# Shaping a minibinder against an SRPBCC domain

A loop phenylalanine, the second of an adjacent pair, lies amid the aromatic and charged residues that form the binding site on this SRPBCC domain-containing protein from an unclassified Nocardioides. Its partner here is a helical minibinder of 74 residues.

Target: METSTASARVQVSASPAQVWRALTEPEQIKSYFFGAEVDTTWEPGSPITWRGEYDGRSFEDKGEVLEVAPEQLLVVTHYSPLTGRPDTPENYHRVAWRLEDDGDHTDVTVEQSLTGGEDEAPARENWTNVLRQLKEHVERG

Starting binder: NFETEEEYERKLQFGMYILNQYRMGSMTKERFIELYKEIFDEDDDDDDDDVDDLIKKLKKKVKDFKKKKKKKKQ

Folding the sequences together gives this model.
């Protein structure tokens, strides 16, 4: 059964290896992904968490690492208790990051699952913004 | 005010993080508004708060913060 998805794409003036490090190294993720502190082994089947603090409180989102093909493909799932939705499979999103070497650039595509009547356009806008932050981060240094 | 620059930055980061959740479709607009008001403690009695207006306010706070931080670090 096919599911709806939202996707966004950006070209990054860097190697797949450089982009891959930005996608997988917690300190790099923290710099472009809203200060989120990622914890994972990046092994398929292992957990991944995103943590943050505000005003003396903390939050912890969770998911699973589904696929890891170095410098090519990273697939995770994501669920946030902040949504107020229960921790059940239908409330997890699948997020896939695909890298394609284009010689002088790396093409980065993000694809997110859509569930329960979710709209494609807001999700596409979200990932377009995230990809812009990733591009600026990687190309700056 | 006893809020440090670092504490305020964390609030902005959290605000952008929940905006991400809202745009992904995970979070309802009512829940986003609730969390936003909790973070920034903005006393707004208008029950018809527009998510788009709050998003614009959040983006402006982030832009202003980054500008002030760069000038102080010069």
């Amino acid at each position: 059964m096919e599911t709806s998805t939202a996707s966004a794409r950006v070209q990054v003036s860097a190697s797949p290896a450089q982009v891959w490090r930005a996608l997988t190294e917690p300190e790099q993720i923290k710099s472009y992904f809203f200060g989120a502190e990622v914890d994972t082994t990046w092994e398929p089947g292992s957990p991944i968490t995103w943590r943050g603090e505000y005003d003396g409180r903390s939050f912890e989102d969770k998911g699973e690492v589904l696929e890891v093909a170095p410098e090519q493909l990273l697939v995770v799932t994501h669920y946030s208790p902040l949504t107020g939705r229960p921790d059940t499979p239908e409330n997890y999103h699948r997020v896939a990051w695909r890298l394609e070497d284009d010689g002088d650039h790396t093409d980065v595509t993000v694809e997110q699952s859509l569930t329960g009547g979710e709209d494609e356009a807001p999700a596409r806008e979200n990932w377009t913004n995230v990809l812009r932050q990733l591009k600026e981060h990687v190309e700056r240094g | 005010n006893f809020e440090t620059e670092e504490e305020y930055e964390r609030k902005l980061q959290f605000g952008m993080y929940i905006l991400n959740q809202y745009r992904m479709g995970s979070m309802t607009k009512e829940r986003f508004i609730e969390l936003y008001k909790e973070i920034f403690d903005e006393d707004d009695d208008d029950d018809d708060d527009d998510v788009d207006d709050l998003i614009k306010k959040l983006k402006k706070k982030v832009k202003d913060f980054k500008k002030k931080k760069k000038k102080k670090k010069q």

Nothing here was measured; all structures and effects on binding are computed predictions.

Each mutant is made from, and compared with, the best design so far, called the working design. Mutations are always in the binder, and target residues are identified as such.

## F2E and R23N

F2E with R23N has no predicted effect on binding, so the working design stands. Position 2 makes no steady contact either way. In helix 1, N23 gives up arginine's salt bridge to target E125, but keeps the backbone hydrogen bond to target A123 and packs against target P122. The salt bridge appears dispensable.

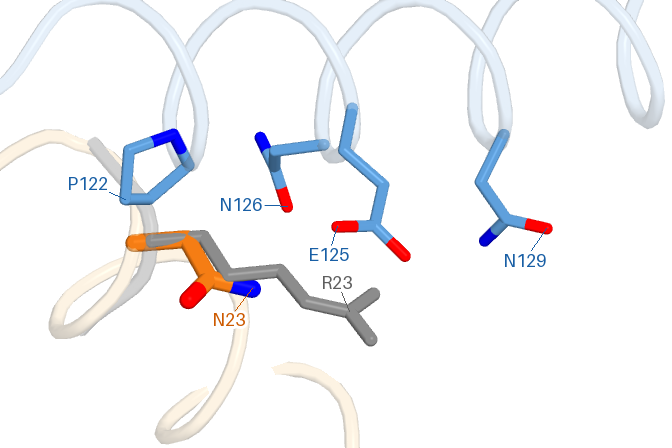
R23N near target P122, E125 and N126, with the old side chain gray, the new one orange and target residues blue. Here and below, any dashes link polar atoms that lie close in one sampled model; only those that persist from model to model count as bonds in the text.

## K11R, Q13N and M16L

Relative to the working design, the mutant with K11R, Q13N and M16L is predicted to bind better, and all three are carried forward. Position 11 moves from target D55 to Y54, whose ring can suit arginine's flat end. N13 and L16 preserve the packing on target F34, while binder F14 gains target E53 and S58. No single mutation can claim the credit.

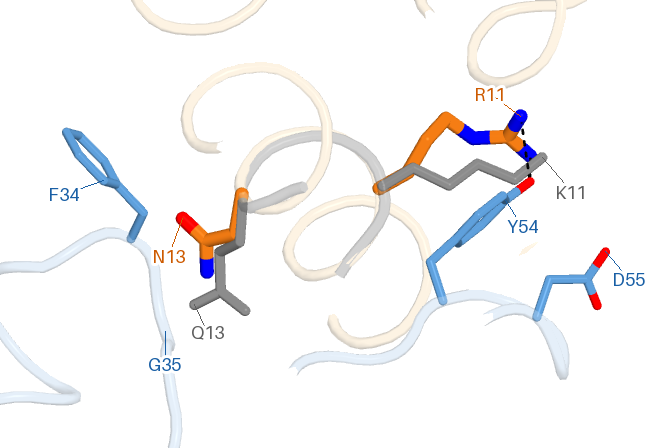
Q13N and K11R beside target F34, G35, Y54 and D55.

## E3Q, L16P and Y17M

The binder is changed by E3Q, L16P and Y17M, and the prediction is severe impairment. M17 loses tyrosine's hydrogen bond to target D61 and its packing on target F33. P16 still touches target F34, but proline lacks the amide hydrogen that a helix needs. Either could be responsible; position 3 makes no steady contact.

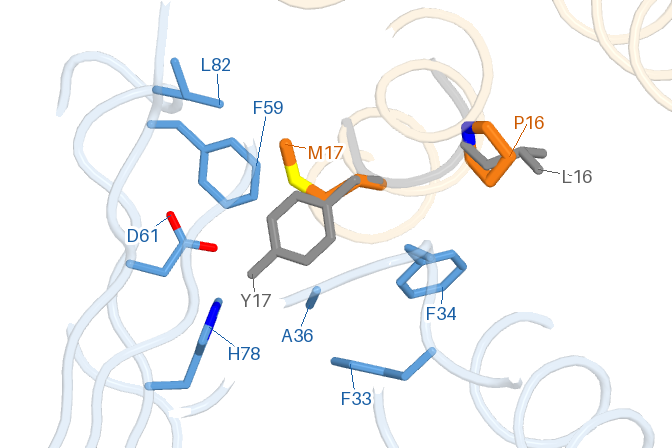
Y17M and L16P near target F33, F34, F59 and D61.

## R11A, L16M and R23F

For R11A, L16M and R23F, the computed call is strongly unfavorable. A11 and M16 keep their target partners, Y54 and F34, though alanine offers little surface. F23 trades the salt bridge for a hydrophobic ring beside target P122 and N126. Since asparagine also lacks that bridge, the ring or the shortened side chain at 11 is a likelier culprit.

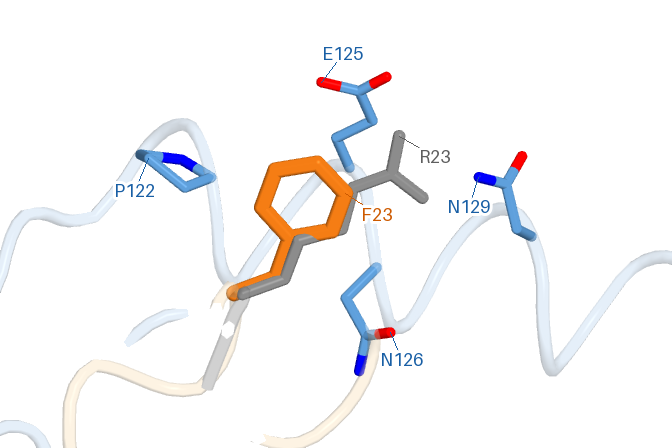
R23F beside target P122, E125 and N126.

## R10K, M24G and M27V

When R10K, M24G and M27V are introduced, the modelled complex is much weaker. M24, at the end of helix 1, packs among target H78, H93, Q112 and W127, and glycine presumably leaves that pocket empty. K10 also loses a salt bridge to target E53, and loop residue V27 no longer reaches target T83.

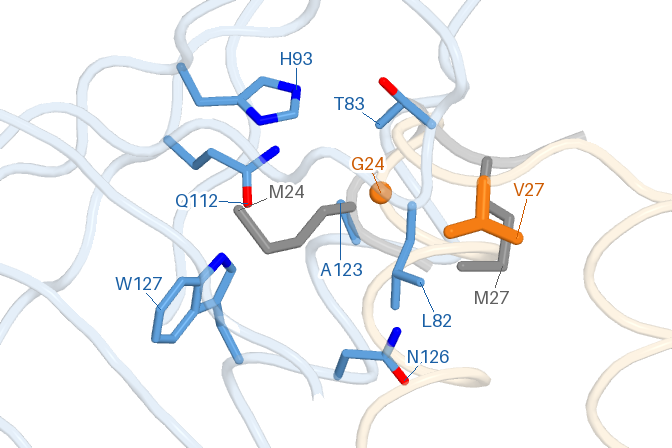
M24G and M27V near target L82, T83, Q112 and W127.

## E7Y, F14E and M24I

E7Y, F14E and M24I are predicted to be highly unfavorable, and no reliable bound structure emerges. Position 7 had no steady contact to lose. Plausibly, glutamate is a poor substitute for a ring lying on target Y54 and F59, and branched isoleucine cannot follow methionine into its pocket.

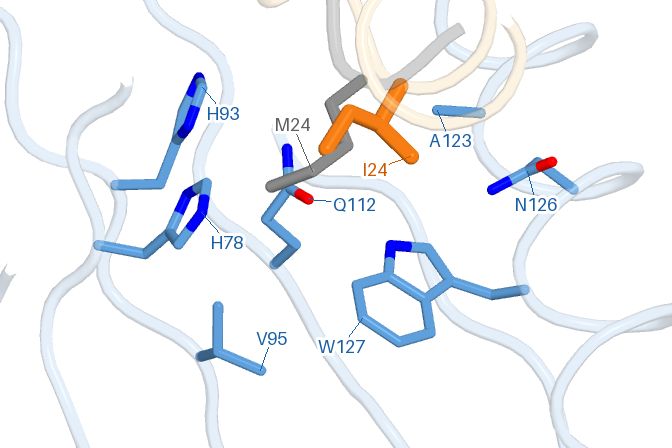
M24I with target H78, H93, Q112 and W127.

## N13W and G25Q

A binder carrying N13W and G25Q is expected to bind far worse than the working design. W13 still packs on target F34, and Q25 adds contacts with target E118 and D119, but binder Y17 loses target F33. Glycine just after a helix often adopts a shape that other residues resist, which may outweigh the added contacts.

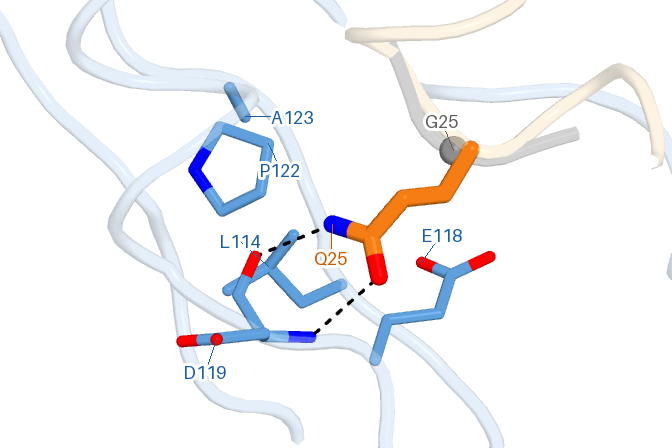
G25Q beside target E118, D119 and P122.

## Q21D, M24Y and G25H

From Q21D, M24Y and G25H follows a large predicted impairment. D21 hydrogen-bonds to target S80 but brings a negative charge close to target D61. Y24 retains target Q112 and W127 yet loses H78 and H93, suggesting that a rigid ring fits poorly. H25 reaches target D119 and P122, at the price of the loop glycine.

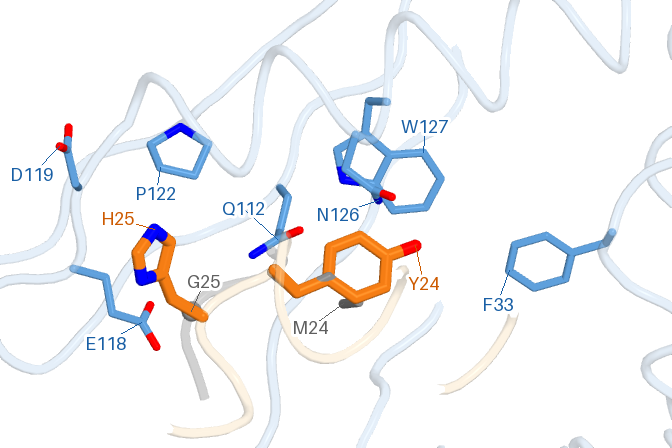
M24Y and G25H near target Q112, D119, P122 and W127.

## R23W and S26A

The predicted verdict on R23W with S26A is unfavorable. A26 preserves serine's contacts with target T83 and R85. W23 packs on target P122, E125 and N126 without a salt bridge. As with phenylalanine, a bulky ring may suit this largely polar patch poorly.

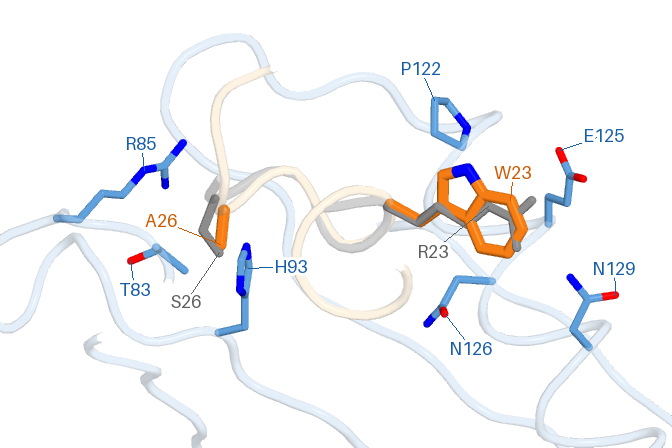
R23W and S26A near target T83, R85, E125 and N126.

## M24H and G25R

With M24H and G25R, the complex is expected to be much weaker. H24 hydrogen-bonds to target Q112, N126 and W127, and R25 forms a salt bridge with target E118. However, the packing on target H78 and H93 disappears. New polar bonds must repay the cost of shedding water, and these apparently cannot make up for losing methionine and glycine.

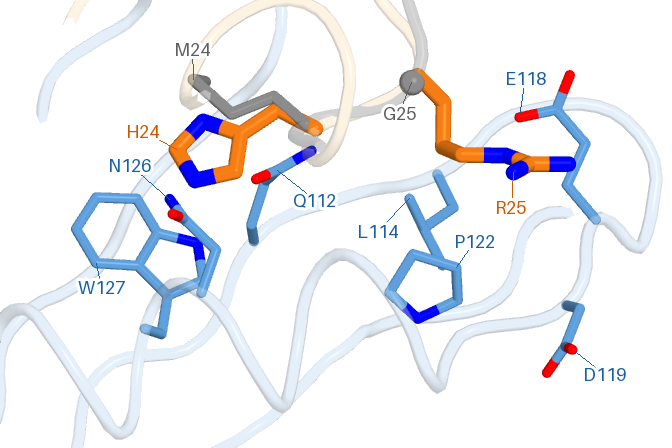
M24H and G25R near target Q112, E118, N126 and W127.

## E3L and F14D

E3L with F14D is computed to be very unfavorable. Position 3 has no steady partner before or after, which directs suspicion to 14. Phenylalanine covers target E53, Y54, S58 and F59, whereas short, charged aspartate keeps only Y54.

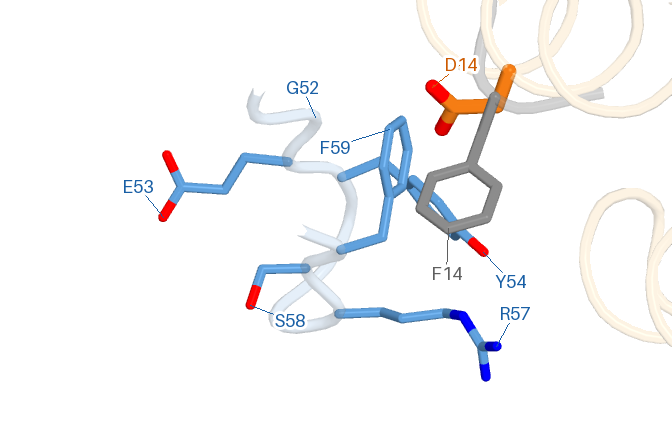
F14D against target E53, Y54, S58 and F59.

## Q21A and R23Q

Compared with the working design, the Q21A and R23Q mutant is predicted to bind better, and it takes over that role. A21 largely withdraws from target S80. Q23 drops the salt bridge but packs on target P122 and N126 and keeps the backbone bond to A123. Binder F14 gains target G52 and R57, so the helix, with a small residue at 21, may settle more snugly.

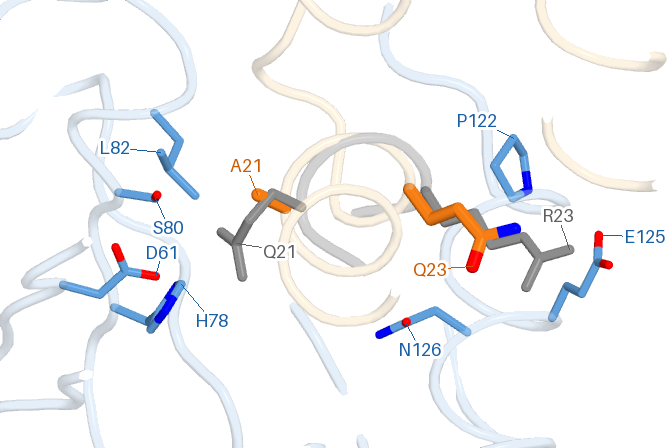
R23Q and Q21A near target S80, L82, P122 and N126.

## F14M, N20F and I39T

Changing the binder by F14M, N20F and I39T has no net predicted effect. M14 covers less surface but holds target Y54 and F59. F20 extends the packing around target F33 and F34 to H78, W127 and V130, while binder M24 loses target W127. Position 39, in helix 2, only grazes the target either way. Gains and losses may cancel.

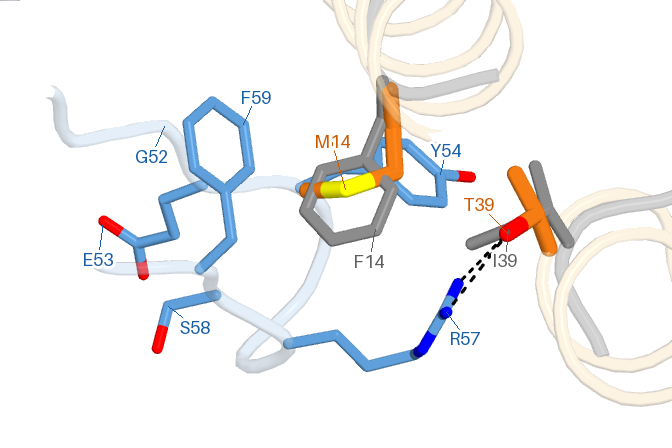
F14M and I39T near target Y54, R57 and F59.

## Y17W and Q23R

For Y17W with Q23R, the computed call is neutral, and neither is kept. W17 retains the hydrogen bond to target D61 and reaches target W50, but loses target H78 and L82. R23 restores the salt bridge to target E125 without evident benefit. Position 17 seems to accept either ring that can donate a hydrogen bond.

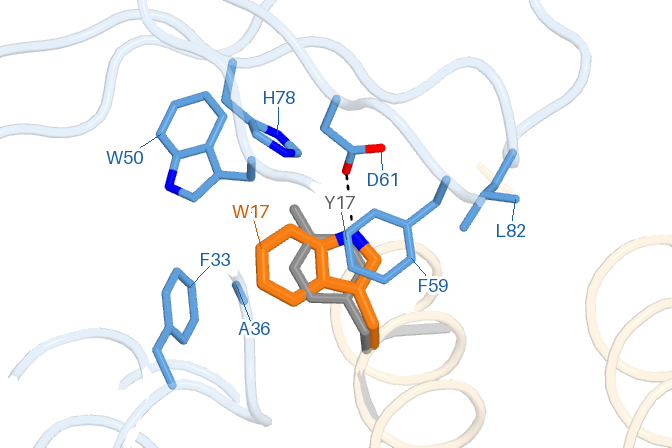
Y17W among target F33, W50, F59 and D61.

## E3L, M27Y and R31Y

Introducing E3L, M27Y and R31Y makes the modelled complex weaker. L3 forfeits the hydrogen bond that E3 now makes to target Y54. Y27 shifts from target L82 toward S80, while Y31, in helix 2, packs on target L82 and T83. Binder Y17 loses target F34 and L82, so the added rings may disturb the seating of helix 1.

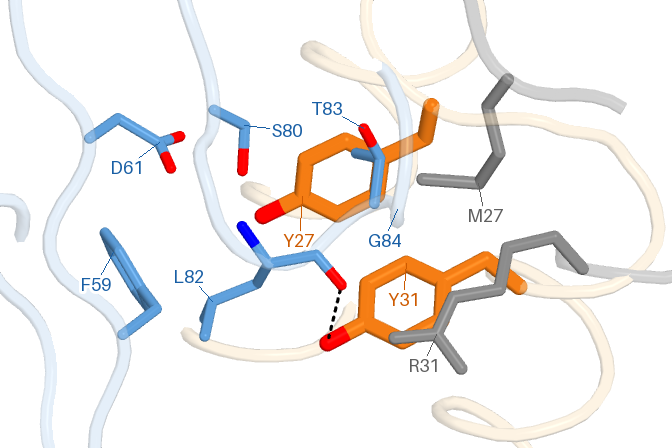
M27Y and R31Y around target S80, L82 and T83.

## S26G, R31L and D49N

S26G, R31L and D49N have no predicted effect overall and are set aside. G26 gives up packing on target T83 and a backbone bond to target R85. L31 exchanges a hydrogen bond to the backbone of target L82 for packing on T83, and position 49 stays out of contact. These polar links seem replaceable.

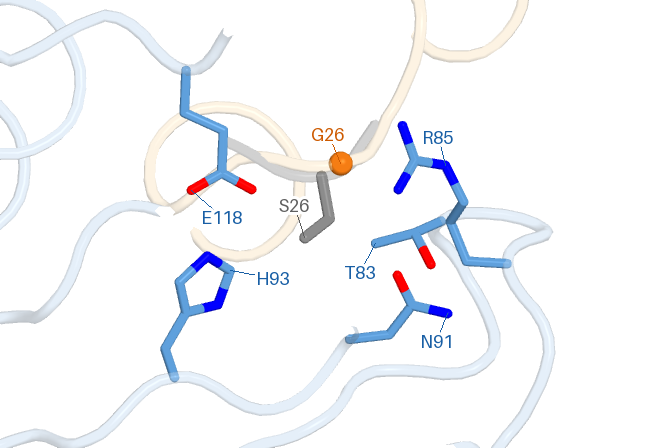
S26G near target T83, R85 and E118.

## F14Y, L16M and S26G

With F14Y, L16M and S26G, the binder is expected to bind better and becomes the working design. Y14 keeps most of the aromatic packing and adds a hydrogen bond to the backbone of target S58. M16 stays on target F34, and G26 again loosens contact with target T83 and R85. The new hydroxyl is an attractive explanation, though it is not tested alone.

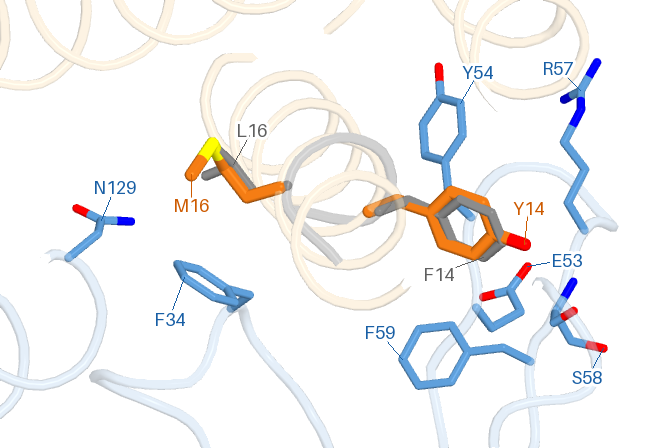
F14Y and L16M near target F34, Y54, S58 and F59.

## R11Q, N20D and I39A

The mutations R11Q, N20D and I39A bring a predicted impairment. Q11 stays on target Y54 and hydrogen-bonds to it. D20 keeps its bond to target N126, but loses packing on target F33 and F34 and approaches target D61, where repulsion is likely. A39 also surrenders isoleucine's packing on target Y54 and R57.

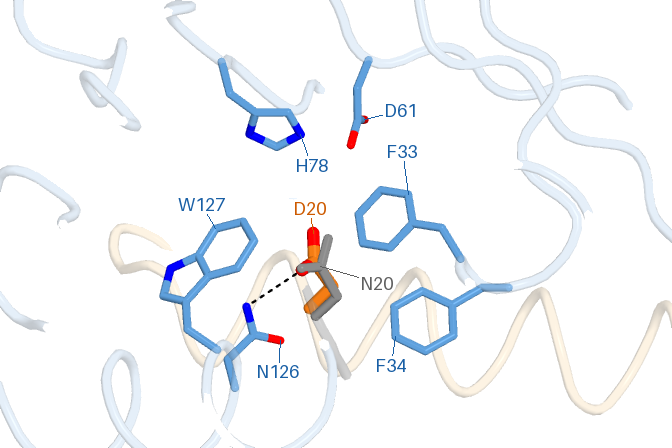
N20D near target F33, F34, D61 and N126.

## Y14R and M27I

Y14R with M27I is judged strongly unfavorable in the prediction, which finds no dependable binding arrangement. Arginine replaces the ring on target Y54 and F59 with a charge near target R57, and isoleucine replaces the methionine on target L82 and T83. Their shares of the loss cannot be separated.

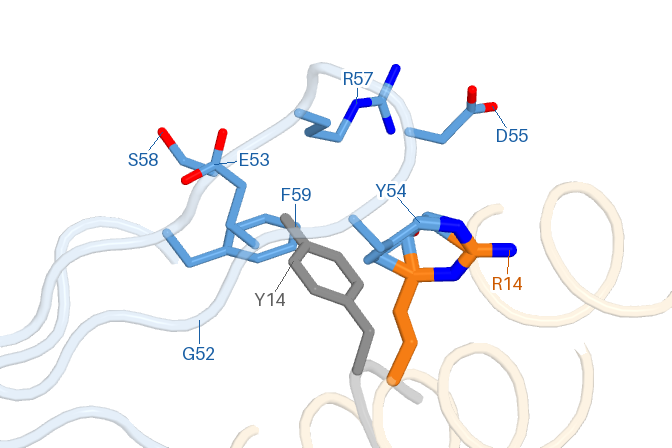
Y14R with target Y54, R57 and F59.

## The resulting design

The best design is the one produced by F14Y, L16M and S26G. It differs from the start by K11R, Q13N, F14Y, Q21A, R23Q and S26G, position 16 having returned to methionine. Its interface is modelled confidently, and its predicted binding is far better than the starting binder's.

Final binder: NFETEEEYERRLNYGMYILNAYQMGGMTKERFIELYKEIFDEDDDDDDDDVDDLIKKLKKKVKDFKKKKKKKKQ

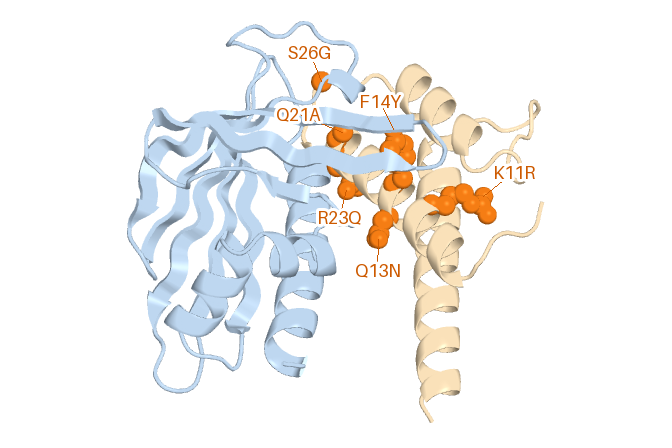
The final complex, with the target pale blue, the binder pale orange and side chains that differ from the start as orange spheres.

## What the target wants

The predictions favor an interface carried by helix 1, chiefly positions 14, 17, 20 and 24. Position 14 suits tyrosine or another large, uncharged side chain over target Y54 and F59. Position 17 suits an aromatic hydrogen-bond donor facing target D61, and 20 accepts asparagine or phenylalanine beside target F33 and F34. Methionine is favored at 24, near target H78 and W127, followed by glycine at 25 and methionine at 27. Around this core, the models prefer arginine at 11, alanine at 21 and glutamine at 23.

Because mutations come in groups, the warnings are inferences. The predictions argue against either charge at 14, acids at 20 or 21 near target D61, proline within the helix, aromatic rings at 23, and replacing M24 or G25 for the sake of extra polar contacts.